User: The target is a DUF1236 domain-containing protein from Methylobacteriaceae.

Target sequence: MGRLDTRQRTEFRSSITRLGVSPLRDVAFGLAVGTAIPRSVSLHRLPPAIVEIVPEYEGYDFILVRDDIVIIDPDTYEIVDVIPA

Starting nanobody: QVQLQESGGGLVQAGGSLRLSCAASGSSLSDYTVGWYRQAPGKEREFVAAILAHGETNYRDSVKGRFTISRDNAKNTVYLQMNSLKPEDTAVYYCAARPLGHGGGGRYWGQGTQVTVSS

Backbone model:
């Protein structure tokens, strides 16, 4: 993964915060890249502004776990990246 | 960094079986999520099955119970066993590998292998 600078990271989190997605608190899965999450978890689509900042995230969804943004492959339900608070 | 080569496709009658192989070179697949995708003419590519680096599997609903994905790390190869084939399974099947820990980085794709299921 390419490294986000401070401004890009702030824009990223602001875009996600504006969506008003309810975070998950007590999950039964770890937040390591490569972890499979349960298919019962509802995924949220990344807004277009995020894909403009990080084109590598095109086609992926996300969830919030506490304050962490967790990027998910919607085909495999695998964690592909974690953007910590 | 990894090169993928699919094999095992062909012509088979409905109800038959095929085993696809995805052999890798250049890197070990043990740290990759490997998936099978398929594309029929005039249609979008669709997910079929994946095996995650940690061994968990996921399947498109329409193939569950008929297809089995597996990994042999010693041979650096991922397999798709396809049983009870139907004409609607006809497509070019592609293997894709995504390295663990590279975030949203792209996938490495094979060249594809044709599967044709005749009635």
């Amino acid at each position: 993964m390419g490294r986000l600078d401070t401004r890009q990271r702030t824009e990223f989190r602001s875009s996600i915060t504006r969506l008003g997605v309810s975070p998950l608190r007590d999950v039964a899965f770890g937040l390591a890249v490569g972890t499979a999450i349960p298919r019962s978890v509802s995924l949220h689509r990344l807004p277009p502004a995020i894909v403009e900042i990080v084109p590598e995230y095109e086609g992926y969804d996300f969830i919030l776990v506490r304050d962490d943004i967790v990027i998910i492959d919607p085909d495999t339900y695998e964690i592909v990246d974690v953007i910590p608070a | 960094q990894v090169q993928l080569q699919e094999s095992g496709g062909g012509l088979v009658q409905a109800g038959g079986s095929l085993r696809l192989s995805c052999a890798a070179s250049g890197s070990s697949l043990s740290d990759y999520t490997v998936g099978w995708y398929r594309q029929a003419p005039g249609k979008e590519r669709e997910f079929v099955a994946a095996i995650l680096a940690h061994g968990e599997t996921n399947y498109r609903d329409s193939v569950k119970g008929r297809f089995t994905i597996s990994r042999d790390n010693a041979k650096n190869t991922v397999y798709l066993q396809m049983n009870s084939l139907k004409p609607e399974d006809t497509a070019v099947y592609y293997c894709a590998a995504r390295p663990l820990g590279h975030g949203g980085g792209g996938r490495y794709w094979g060249q594809g292998t044709q599967v044709t299921v005749s009635s």

Reply: Every structure and binding effect described here is computed, not measured.

User: Numbering each chain sequentially, what does G to R at position 101 of the binder do? This CDR3 glycine only grazes target V33.

Reply: It is predicted to boost binding, and this mutant becomes the best design so far. R101 also just grazes target V33, so the benefit may be indirect. Binder G105 and R107 gain hydrogen bonds to target Y60 and E58, respectively, while binder F47, L52 and N58 each lose a contact.

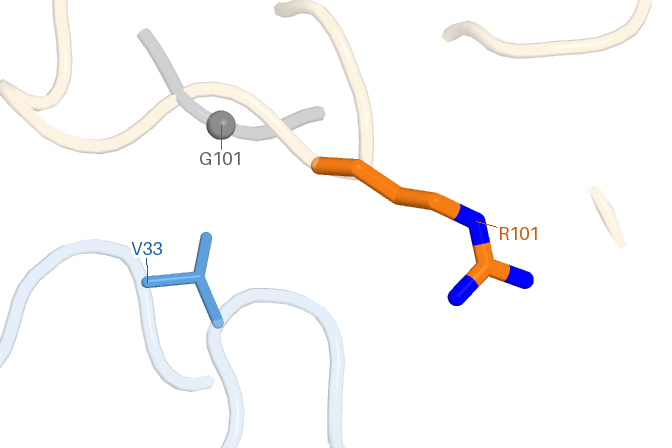
G to R at position 101 beside target V33, with the old side chain gray, the new one orange and the target blue. Dashes in these pictures mark polar contacts in a single prediction; the text goes by what most predictions agree on, which may be fewer bonds.

User: What about H to N at position 54, in CDR2? The histidine now has no stable target contact.

Reply: Computed binding is essentially unchanged, so H54 stays. The asparagine finds no lasting partner either, which probably explains the indifference.

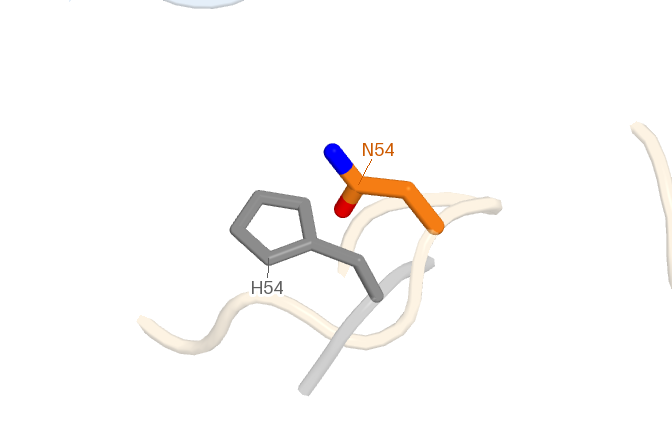
H to N at position 54, with no target residue near enough to draw.

User: Take N to S at position 58, R to L at position 101 and G to E at position 104. N58 and R101 make only glancing contacts, but the G104 backbone hydrogen-bonds to target V80 and D81.

Reply: The combination is predicted to impair binding. S58 hydrogen-bonds to target R39 and D75, but L101 has no firm contact, E104 loses the glycine's bonds, and binder R107 loses its own. Glutamate may suit this acidic surface poorly, though no single mutation can be blamed.

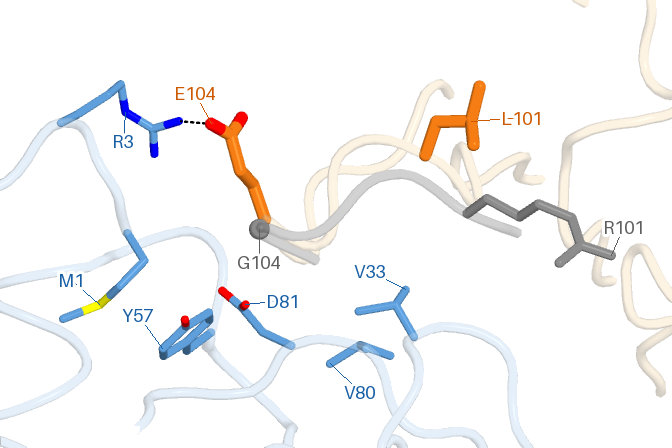
G to E at position 104 and R to L at position 101, near target V33, V80 and D81.

User: And R to M at position 107? This CDR3 arginine hydrogen-bonds to the target's E58 backbone and to Y60, against which it also rests.

Reply: Computed binding goes down. M107 has no steady hold on the target, presumably because methionine offers length without arginine's charge or hydrogen-bond donors.

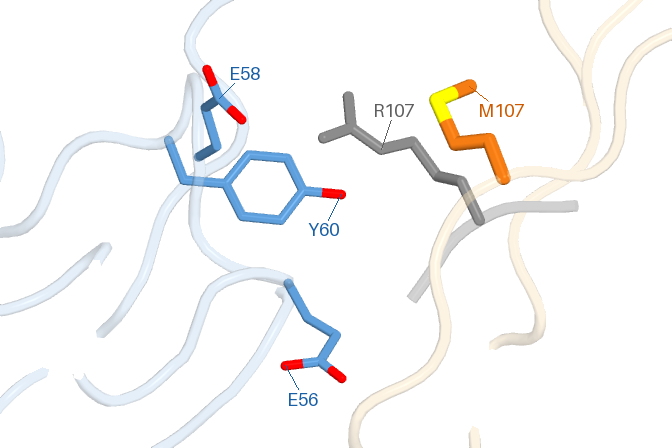
R to M at position 107, with target E56, E58 and Y60.

User: In CDR2, L52 lies against target T76 and E78. How does L to H at position 52 fare?

Reply: It is disfavored by the calculation. H52 keeps the contact with target E78 but not T76, suggesting that the flat, polar ring fits less well than leucine.

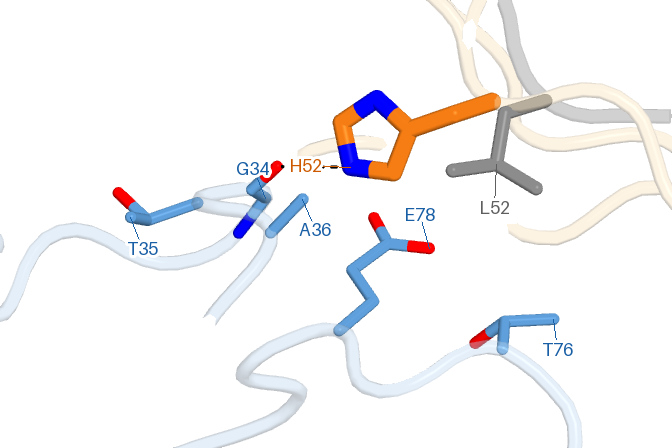
L to H at position 52, with target A36, T76 and E78.

User: What about T to S at position 33, G to P at position 104 and R to Y at position 107? T33, in CDR1, hydrogen-bonds to target E78, G104 to target V80 and D81, and R107 to target E58 and Y60.

Reply: Computed binding falls sharply, and the mutant cannot be placed reliably on the target. Disturbing three hydrogen-bonding positions at once may be too much, but their effects cannot be separated.

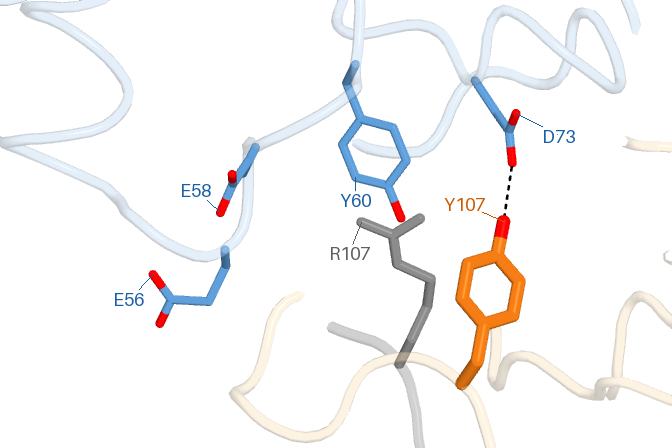
R to Y at position 107, with target E58, Y60 and D73.

User: Consider T to Y at position 33, R to M at position 98 and R to Y at position 107. Alongside the hydrogen bonds of T33 and R107, R98 in CDR3 forms salt bridges with target D73 and E78.

Reply: This set is predicted to diminish binding greatly, leaving no trustworthy bound arrangement. Methionine cannot form those salt bridges, a plausible cost, although either bulky tyrosine could contribute.

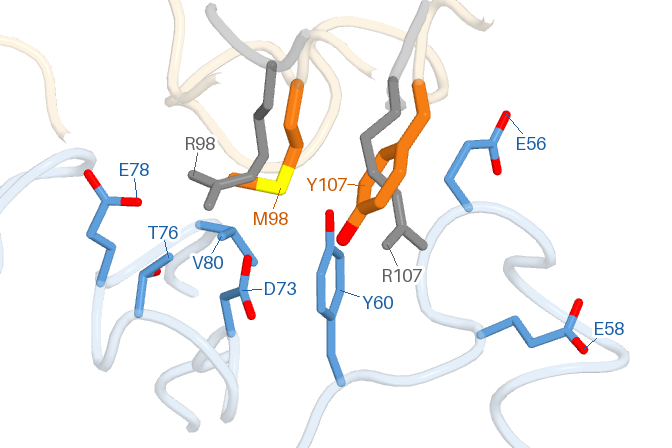
R to M at position 98 and R to Y at position 107, overlaid on the earlier pose near target Y60, D73 and E78.

User: What does R to H at position 107 do alone, given the arginine's bonds to target E58 and Y60?

Reply: The calculation strongly disfavors it. H107 merely brushes target D73, and binder G105 loses its bond to target Y60, although binder Y37 gains one to target D75. Histidine is shorter and mostly uncharged, so, like methionine, it probably cannot supply a far-reaching positive group.

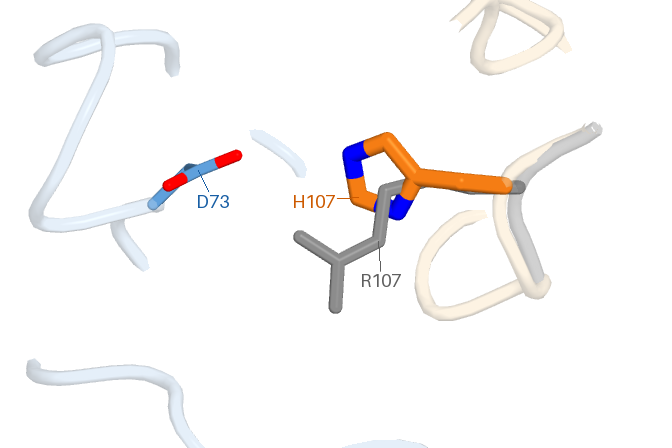
R to H at position 107 near target D73, with the old binder overlaid on the new pose.

User: And G to R at position 104, where the glycine backbone bonds to target V80 and D81?

Reply: Predicted binding holds level, and G104 is kept. R104 lies against target G59 and Y60, and its backbone hydrogen-bonds to Y60. These new contacts seem to offset the lost ones.

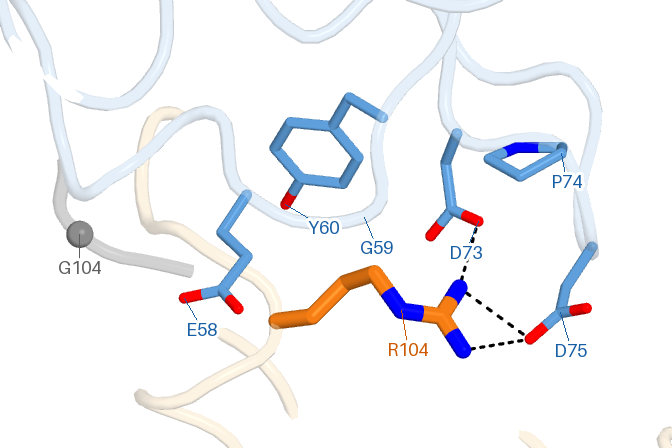
G to R at position 104 near target G59 and Y60, with the old binder overlaid on the new pose.

User: How about G to W at position 104, replacing that same hydrogen-bonded glycine?

Reply: Here computed binding drops. W104 only skims target R3, E56, Y57 and D81, and binder R107 loses its bond to target Y60. Since arginine is tolerated, the likely problem is not size alone but losing the backbone bonds without compensation.

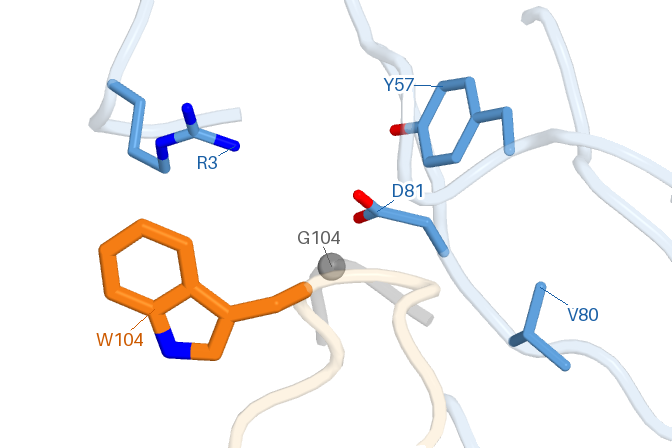
G to W at position 104, with target R3, Y57, V80 and D81.

User: What happens with L to R at position 52, where leucine touches target T76 and E78?

Reply: The calculation shows no clear preference, so L52 remains. R52 rests against target E78 and forms a salt bridge with it, perhaps making up for the lost contact with T76.

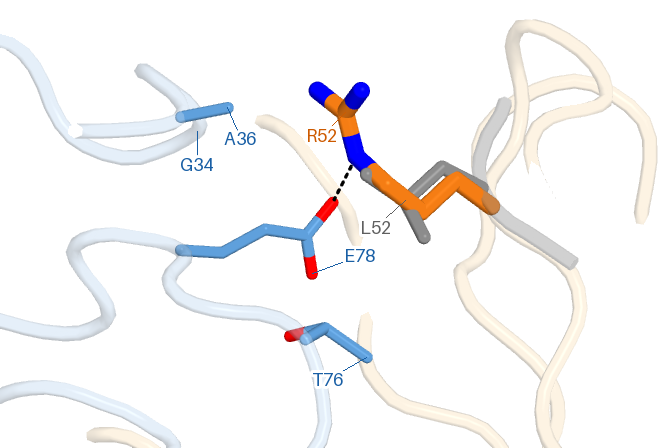
L to R at position 52, with target A36, T76 and E78.

User: Take A to Q at position 50, R to Y at position 98 and G to K at position 104. A50, in CDR2, grazes target T76, R98 pairs with target D73 and E78, and G104 bonds to target V80 and D81.

Reply: Together they are predicted to impair binding severely, and no dependable complex emerges. Losing the R98 salt bridges is again a reasonable suspect, but that mutation is not isolated.

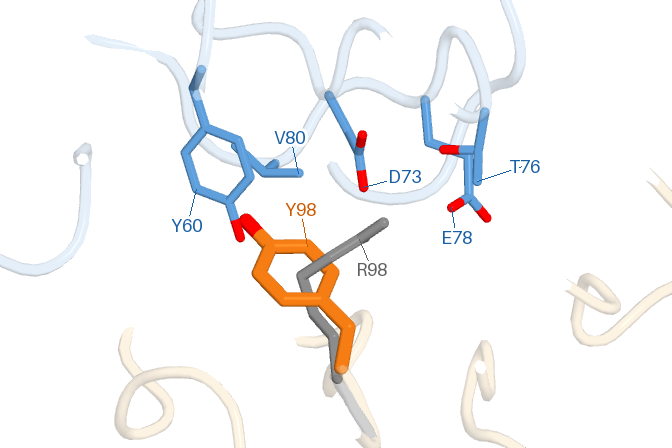
R to Y at position 98, overlaid on the earlier pose near target D73, E78 and V80.

User: What about G to S at position 104, G to R at position 105 and R to G at position 107? G104 bonds to target V80 and D81, the G105 backbone to target Y60, and R107 to target E58 and Y60.

Reply: Computed binding goes down steeply, with the binder's placement too uncertain to read contacts. The loop's net charge is unchanged, which suggests that positive charge alone is not enough and that its location or the loop's shape matters.

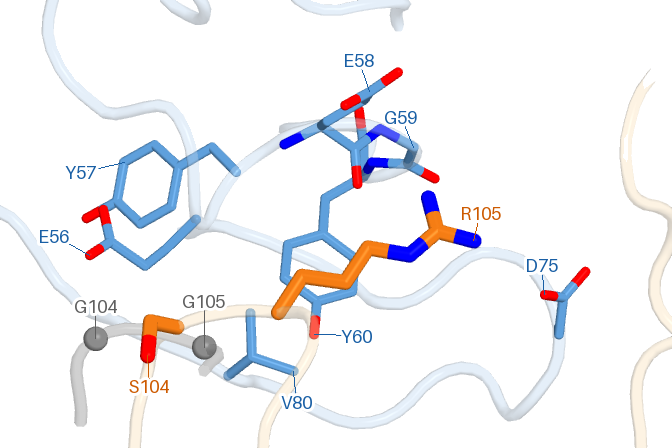
G to S at position 104 and G to R at position 105, overlaid on the earlier pose near target E58, Y60 and V80.

User: Also in CDR3, consider L to A at position 100, H to Y at position 102 and G to P at position 103. L100 rests on target G34, while H102 and G103 lightly touch target V33 and V80.

Reply: This mutant is disfavored by the calculation. The binder shifts, with P103 settling against target Y57, Y60 and V80, while A100 makes little contact and Y102 none that lasts. Binder G105 loses its bond to target Y60, and binder L52 and R98 lose some packing. These mixed changes do not clearly explain the result.

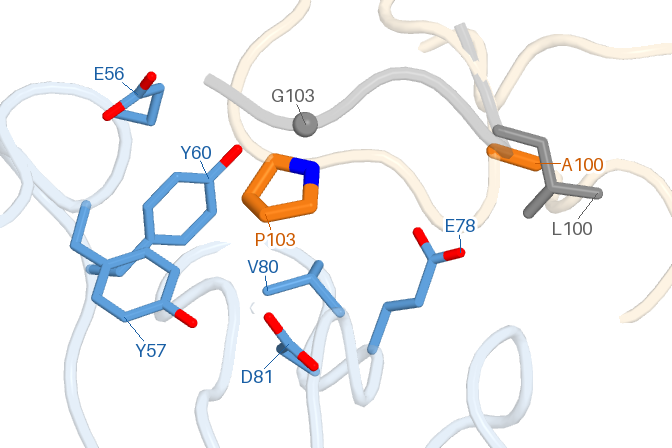
G to P at position 103 and L to A at position 100 near target Y57, Y60 and V80, with the old binder overlaid on the new pose.

User: And L to F at position 52, swapping the leucine that sits against target T76 and E78?

Reply: It is predicted to diminish binding. F52 touches target A36, T76 and E78, but the binder moves, its R98 loses packing against target D73 and V80, and its G105 loses the bond to target Y60. As with histidine, a rigid ring may fit here less easily than a flexible chain.

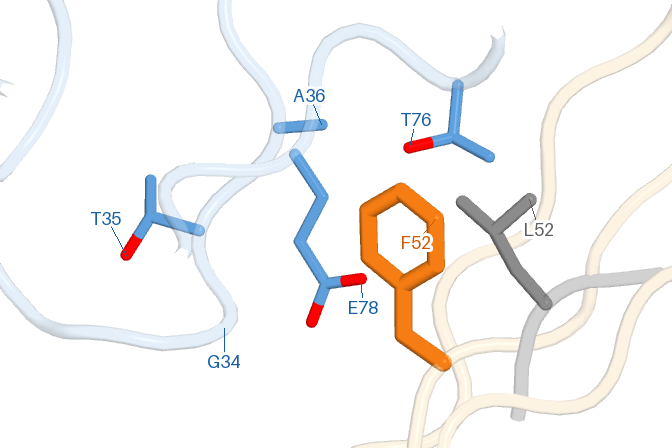
L to F at position 52, with target A36, T76 and E78.

User: What does G to D at position 105 do? The glycine backbone hydrogen-bonds to target Y60.

Reply: Computed binding declines. D105 loses that bond and only brushes target M1 and E56, while binder R107 lets go of target E58. Repulsion from the acidic surface or reduced loop flexibility could be responsible.

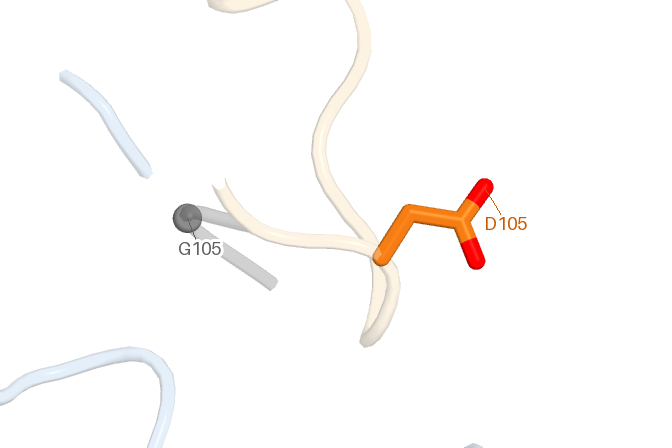
G to D at position 105, with the old binder overlaid on the new pose and no target residue close enough to show.

User: Consider H to N at position 54, L to A at position 100 and G to P at position 103. H54 has no stable partner, L100 rests on target G34, and G103 lightly touches target V33, V80 and D81.

Reply: This combination is predicted to improve binding and becomes the best design so far. The binder shifts, and P103 nestles against target E56, Y57, Y60 and V80, with a backbone hydrogen bond to Y60. Binder Y37 bonds to target D75, while N54 and A100 make only faint contacts.

Proline's ring plausibly suits this largely aromatic and nonpolar patch, but it cannot take sole credit. The same mutations at positions 100 and 103 are disfavored alongside Y102, and N54 alone is neutral, so either Y102 is harmful or N54 helps in this setting.

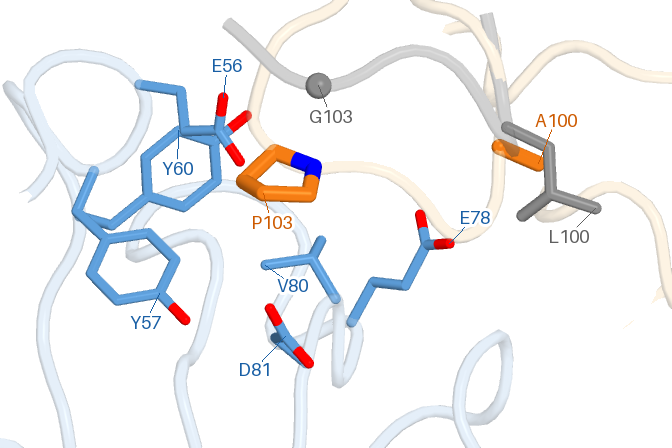
G to P at position 103 and L to A at position 100 near target E56, Y57, Y60 and V80, with the old binder overlaid on the new pose.

User: On that design, what about A to N at position 50, E to M at position 56 and Y to W at position 59, all in CDR2? A50 now sits against target T76, binder E56 touches target T35 and bonds to the target's A36 backbone, and Y59 grazes target R39.

Reply: The calculation heavily disfavors this mutant and gives it no reliable placement. Methionine's side chain cannot hydrogen-bond as glutamate's does, and asparagine may crowd target T76, but the individual effects are unknown.

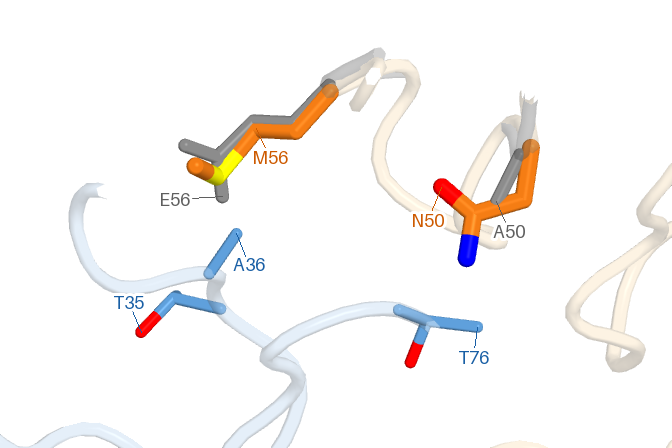
E to M at position 56 and A to N at position 50, overlaid on the earlier pose near target T35, A36 and T76.

User: Which design ranks highest overall?

Reply: It is the one with H to N at position 54, L to A at position 100, G to R at position 101 and G to P at position 103. Its predicted binding is far better than the starting nanobody's, with moderate confidence in the modelled interface.

Its sequence: QVQLQESGGGLVQAGGSLRLSCAASGSSLSDYTVGWYRQAPGKEREFVAAILANGETNYRDSVKGRFTISRDNAKNTVYLQMNSLKPEDTAVYYCAARPARHPGGGRYWGQGTQVTVSS

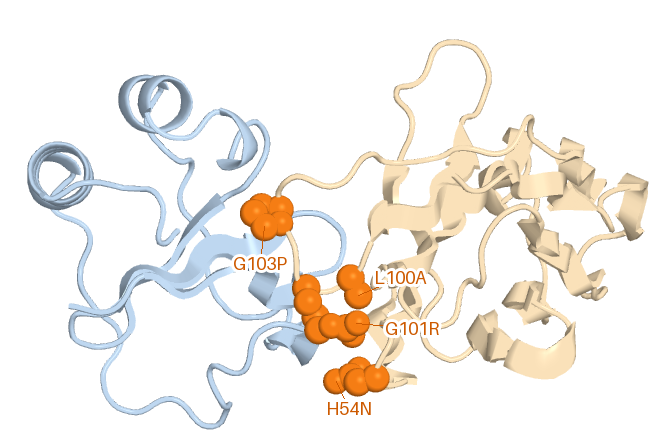
The whole complex, with the target pale blue, the binder pale orange and side chains that differ from the start as orange spheres.

User: What does this target want from a binder?

Reply: The predictions favor well-placed arginines facing its acidic residues. In the top design, binder R98 forms salt bridges with target D73 and E78, and binder R107 with target D73 and D75. The case for R107 rests on single mutations, whereas R98 is only replaced in combinations. Arginine is also favored over glycine at position 101, where it ends up against target V33 and G34, its backbone bonded to target E78.

Around these, binder P103 covers target Y57, Y60 and V80, though its predicted benefit is seen only together with N54 and A100. Binder T33, Y37, E56 and N58 supply hydrogen bonds, and binder F47 and the small A50 lie against target T76. At position 52, beside target E78, the calculation prefers leucine or arginine to histidine or phenylalanine.

The predictions also favor keeping glycine at binder positions 104 and 105, with arginine an acceptable alternative at 104. They argue against tryptophan at 104, acidic side chains in that stretch of CDR3, and giving up the arginines at 98 and 107.